Target, the flagellar assembly protein FliH from Pseudomonadota: MTSSKPRSTGNDARGSVHSRFIPREELDSFAAWTPGTLAGGPPKQTAVQRAAPPTPPEEPRPDMAALLAEQVRVARQGGYQDGYRDGLAALEAFKQSYASQLTAQIGALIGSLDTELAGLQQDMARTLAVTAAQLARQVVRSELATRPELVATVAQEALDTLLLSARHITLRVHPDDHALVAQGAADVLAARGGRLIADAAMSRGGCRVESDIGVIDATLETLWQRAAASLGCDLAWTADAPAAEEDAGA

Starting minibinder, 64 residues: DSLVERLRNLIEDRKPFFVENPYFREAFLLALKLIYDQYSPYASPEERKEFKELIDEFEKEFYQ

Predicted starting complex, target first:
């Protein structure tokens, strides 16, 4: 829907005018269709008779001259009908080509519209997922900021998930969460022989359990990635407010 | 007030908005499911059950 369209130009005139043996008839063609365009009664007898007329034999009398005149008349009429038929065939081929061209242009337009609608539907689905992810992240972020002691709950769950045979257990948390986890998960840490380590690379509100048999990653980033994967969303968790302009592409 | 209860109150307070805005309603339902998955490790079994009921109630209220 834009008038900013380019150019020009060219799209009109040219190609056609002279290319057809019948210049300018493009539109006038409809009206000034010459000869016989419409003569809805175009003779059909074409082709049939293009045979070169035999030279009339020498005829003795007026009969010979009459026969010759008849042969000339027949040949002339045959030539006219052949030309007329060829002209009608050319006109029909032109009409067919023009109709086919118009049909193709309409089909291309419809196909382009279908493509744009499908793209819009896909963009709306992506925006829906991003909006949902942003709402969910904000709600969870607010809850964890209001109740930072909840980090001890996730630490207990991670330690309880670890197989009882696991050994050399290390629990990593953000330094600001260290006291909260040390107090809130003290019993489980003692029961499992776990060591609590402050790690500034951790985001607040999450933890990571390492042991001889494996790692349980209960970081906010991983928990978020698992939750978002069910939506096909790759929005990463960040501890800070989202970069609003980063959404421009979604 | 628990998280579930605050969300339930928000939904009740804005019920006409959810009825009138199907796109945002879809986004909010998906957000509830994301919150459930993300928050579950921090929630008690009772809280998880209440949250799942909230999601089911939202679906019944706006999608039947």

The site is a largely helical, nonpolar surface of FliH, running from Met124 to Val154 and from Leu220 to Leu231, with the acidic Glu143 and Glu157 alongside. The binder lays its second helix on this surface, and its first and third helices each add a salt bridge.

All structures and binding effects here come from computation, not measurement. Each round mutates the template, meaning the best binder so far, and is compared with it.

## Round 1

Problem: What does L30D do in the second helix?

Solution: L30D ranks far lower and yields no reliable model of the complex. Binder Leu30 rests against target Leu128, Ala132 and Leu231, and aspartate probably pays heavily for burying a charge among these nonpolar groups.

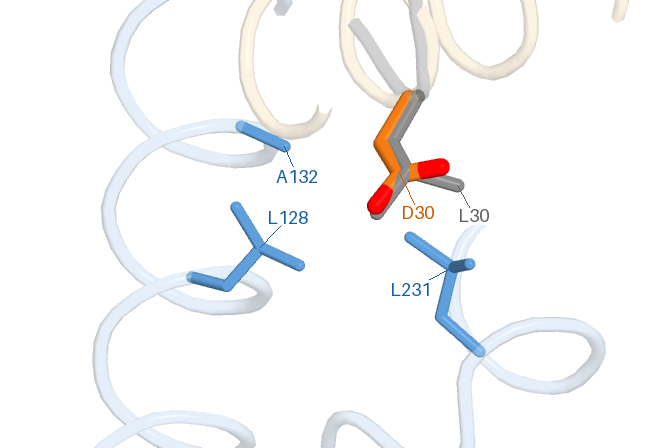
L30D overlaid on the template's pose, with the old side chain gray, the new one orange, and target Leu128, Ala132 and Leu231 blue. Only one of the repeated predictions is pictured each time, with dashes for its possible hydrogen bonds; a bond that most other predictions lack is treated as absent in the text.

## Round 2

Problem: How does L3M/A31V fare?

Solution: L3M/A31V is predicted to impair binding severely. Binder Leu3, in the first helix, touches target Glu143, while binder Ala31, in the second, meets target Ala132 and Leu135. Branched valine may fit poorly there, but the variant's placement is uncertain and neither mutation can be singled out.

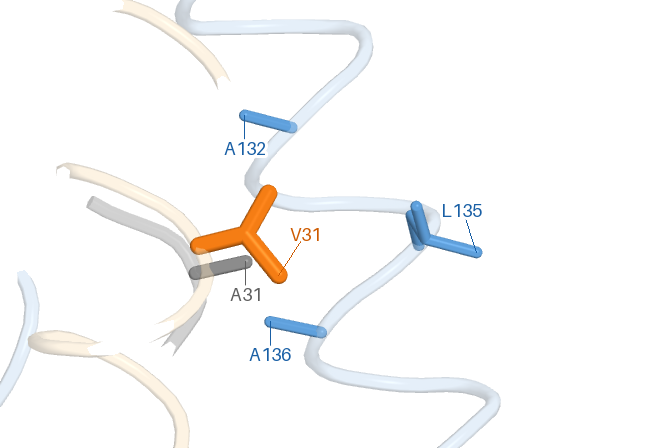
A31V with target Ala132, Leu135 and Ala136.

## Round 3

Problem: What follows when Y42F removes a hydroxyl?

Solution: Y42F ranks lower. Binder Tyr42, at the end of the second helix, nestles among target Leu144, Leu150, Val154, Leu220 and Leu223 and hydrogen-bonds to the backbone of target Gly205. Phenylalanine keeps the ring yet gives no dependable pose, suggesting that this bond helps seat the binder.

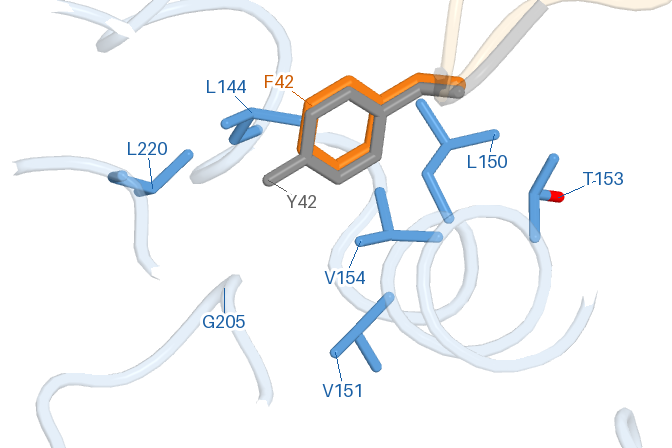
Y42F with target Leu144, Leu150, Val154, Gly205 and Leu220.

## Round 4

Problem: Does A31F/P41T/Y42I/E47D help or hurt?

Solution: A31F/P41T/Y42I/E47D is expected to hurt greatly, and the complex cannot be modelled with confidence. Besides altering binder Ala31 and Tyr42, it replaces Pro41, which contacts target Val154 and Leu223, and binder Glu47, which grazes target Arg147. Losing the tyrosine's ring and hydrogen bond plausibly contributes, though any of the four could matter.

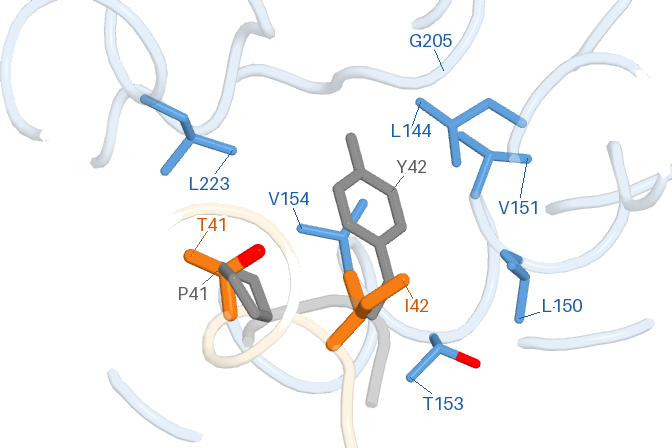
P41T/Y42I on the template's pose, with target Leu150, Val154, Gly205 and Leu223.

## Round 5

Problem: What is the effect of A27W?

Solution: A27W is computed to be highly unfavorable, leaving the binder's position unresolved. Binder Ala27 faces target Leu128 and Thr131 from the second helix, where there is probably too little room for an indole.

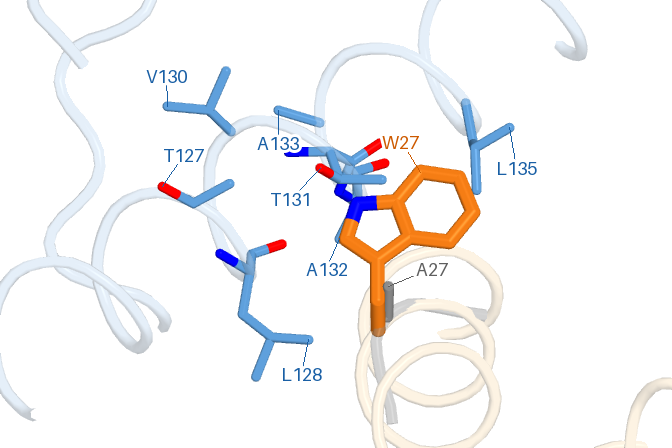
A27W on the template's pose, with target Leu128, Thr131 and Ala132.

## Round 6

Problem: Where does Y23F/A31Y/Q38V/K52E rank?

Solution: Y23F/A31Y/Q38V/K52E ranks far higher and becomes the template. Binder Phe23 loses tyrosine's contact and backbone hydrogen bond with target Leu128, keeps target Met124, and adds Gln121 and Ala125. Binder Tyr31 retains target Ala132 and Leu135 and extends to Ala136 and Val139. Binder Val38 stays against target Val140, Leu223 and Trp224, without glutamine's hydrogen bond to the Trp224 backbone. Binder position 52 makes no lasting contact either way.

Neighbours shift too. Binder Leu34 gains target Trp224 and Ala228, binder Phe24 moves from target Leu135 to Leu128, and binder Glu26 and Ala27 leave target Leu128 and Thr131, respectively. Better nonpolar packing is a likely explanation, but the credit belongs to the set.

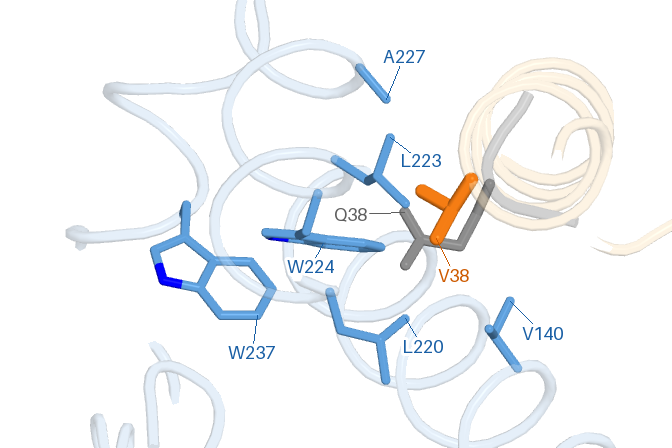
Q38V with target Val140, Leu223 and Trp224.

## Round 7

Problem: How does F23V/F51M compare with the template?

Solution: F23V/F51M is predicted to improve binding, and both mutations are kept. Binder Val23 holds on to target Met124 and Ala125 while trading Gln121 for Leu128, perhaps a better partner for an aliphatic group. Binder position 51, in the third helix, has no persistent target contact before or after, but could contribute indirectly.

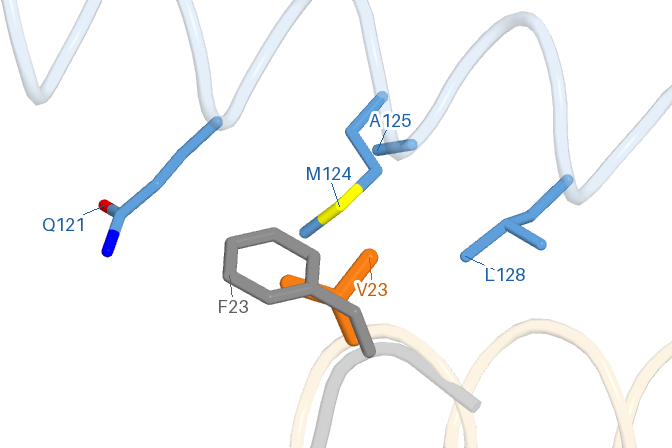
F23V with target Gln121, Met124, Ala125 and Leu128.

## Round 8

Problem: What happens when V38M lengthens a side chain?

Solution: V38M ranks much lower, with no trustworthy pose. Binder Val38 now sits against target Val140 and Trp224. In this template, compact valine seems to fit that space better than long, flexible methionine.

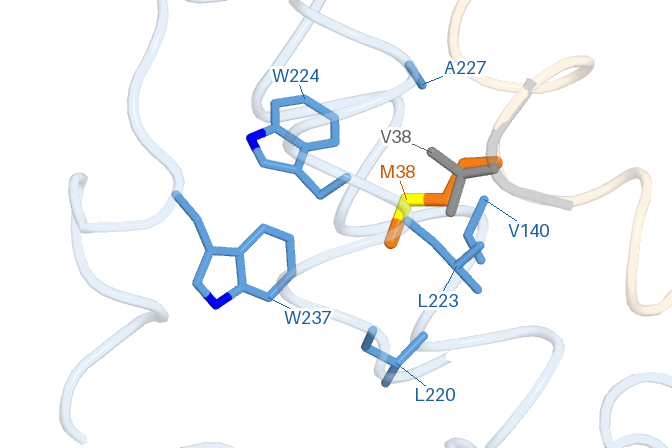
V38M with target Val140, Leu223 and Trp224.

## Round 9

Problem: What comes of L34K/A43V?

Solution: L34K/A43V is expected to hurt badly, and no clear binding mode emerges. Binder Leu34, midway along the second helix, spans target Ala133, Ala136, Trp224, Ala227, Ala228 and Leu231, whereas binder Ala43, in a loop, only brushes target Thr153. Burying lysine's charge is the likelier cause, though it is not tested alone.

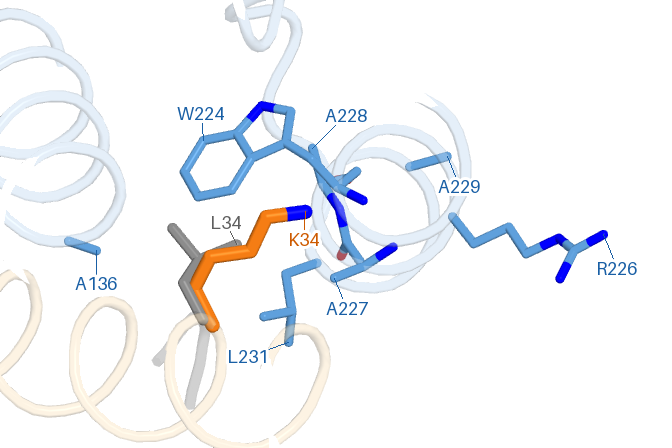
L34K on the template's pose, with target Ala136, Trp224, Ala228 and Leu231.

## Round 10

Problem: What does F18L do in the first helix?

Solution: F18L is computed to be favorable and joins the template. Neither Phe18 nor Leu18 of the binder steadily touches FliH, so the contacts do not explain the gain.

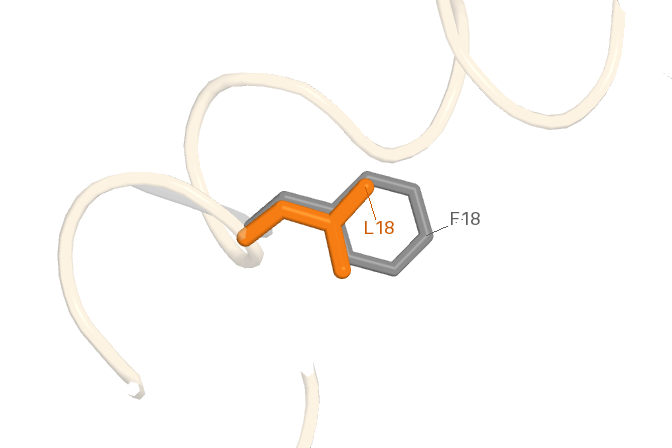
F18L, with no target residue close enough to draw.

## Round 11

Problem: How does R14E/V19K/Y31A/V38F fare?

Solution: R14E/V19K/Y31A/V38F ranks far lower. Binder positions 14 and 19 remain without stable target contacts. Binder Ala31 gives up tyrosine's reach to target Ala136 and Val139, while binder Phe38 adds target Leu220, Leu223 and Trp237 to valine's partners.

Elsewhere, binder Leu30 and Leu34 gain target Ala132, and binder Asp37 hydrogen-bonds to target Ser230. Binder Val23, Phe24 and Leu34 lose target Ala125, Leu128 and Ala227, respectively. Moving bulk from position 31 to 38 may unseat the helix despite the new contacts, but the four effects cannot be separated.

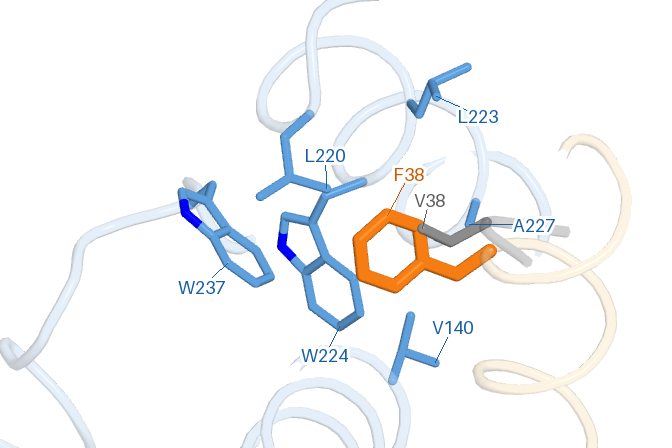
V38F with target Val140, Leu220, Leu223, Trp224 and Trp237.

## Round 12

Problem: What is the effect of A43G in the loop?

Solution: A43G is predicted to impair binding. Binder position 43 only skims target Thr153 with either residue, so contacts offer no explanation. Glycine may make the loop too flexible.

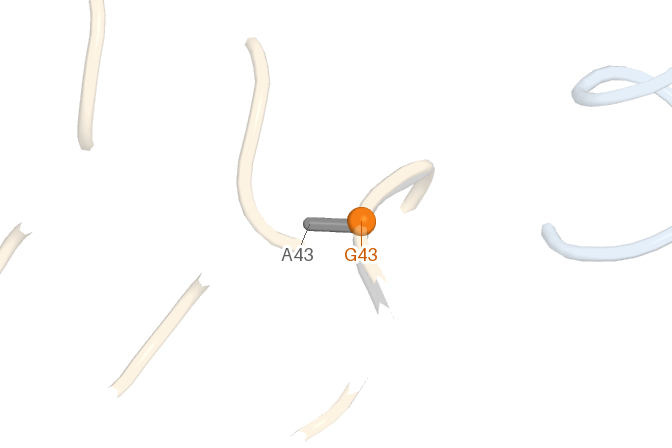
A43G, with no target residue near enough to show.

## Round 13

Problem: Where does E47L rank?

Solution: E47L ranks much lower and cannot be placed reliably. In the current template, binder Glu47 forms a salt bridge from the third helix to target Arg147. Leucine cannot pair with that charge, which probably accounts for the drop.

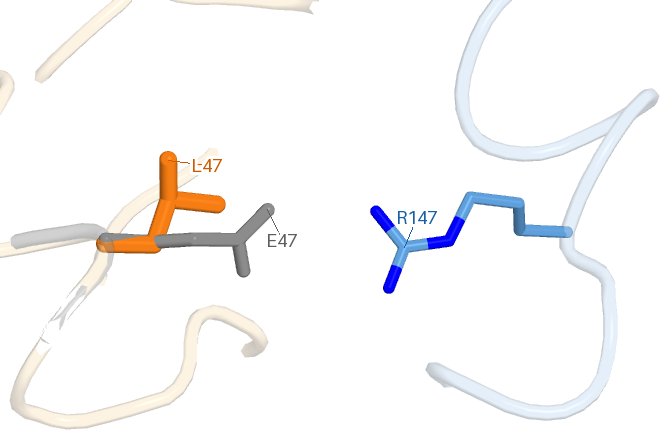
E47L on the template's pose, with target Arg147.

## Round 14

Problem: Does R6V help or hurt?

Solution: R6V is expected to hurt greatly, leaving the pose in doubt. Binder Arg6 makes a salt bridge with target Glu143. Short, neutral valine cannot replace it, so the first helix presumably loses a tether.

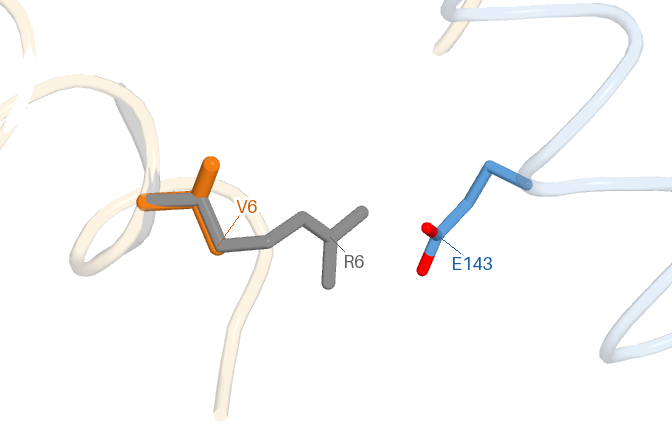
R6V on the template's pose, with target Glu143.

## Round 15

Problem: What follows from I35F/E47V?

Solution: I35F/E47V is computed to be strongly unfavorable, with no convincing complex. Binder Ile35 fits against target Ala136, Val139 and Val140, which a ring might crowd, and binder Val47 cannot bridge to target Arg147. Round 13 suggests that losing this bridge could suffice, so the role of I35F remains open.

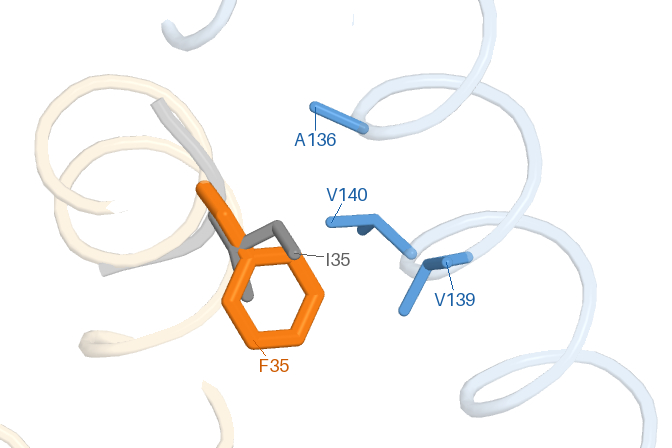
I35F on the template's pose, with target Ala136, Val139 and Val140.

## What FliH wants from a binder

The best design is the template from round 10. It carries F18L/Y23V/A31Y/Q38V/F51M/K52E and ranks far higher than the start.

Final sequence: DSLVERLRNLIEDRKPFLVENPVFREAFLLYLKLIYDVYSPYASPEERKEMEELIDEFEKEFYQ

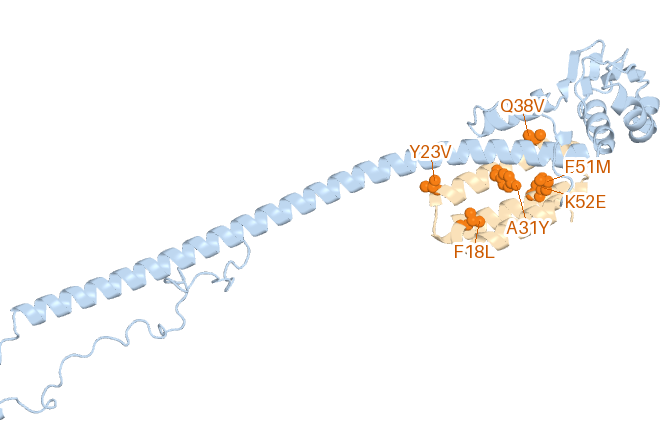
The final complex, with the target pale blue, the binder pale orange, and side chains that differ from the start as orange spheres.

The predictions favor a second helix with a nonpolar face sized to the target: small Ala27, aliphatic Leu30, Leu34 and Ile35, compact Val23 and Val38, and aromatic Tyr31, the last three introduced only alongside other mutations. At the helix's end, they favor binder Tyr42, whose ring lies among target leucines and whose hydroxyl appears to matter. The flanking helices supply complementary charges, pairing binder Arg6 with target Glu143 and binder Glu47 with target Arg147. Binder Arg48 also pairs with target Glu157, but is untested.

The same predictions argue against charge at binder position 30 and probably 34, bulk at 27, methionine and perhaps phenylalanine at 38, glycine at 43, and giving up Arg6, Tyr42 or Glu47.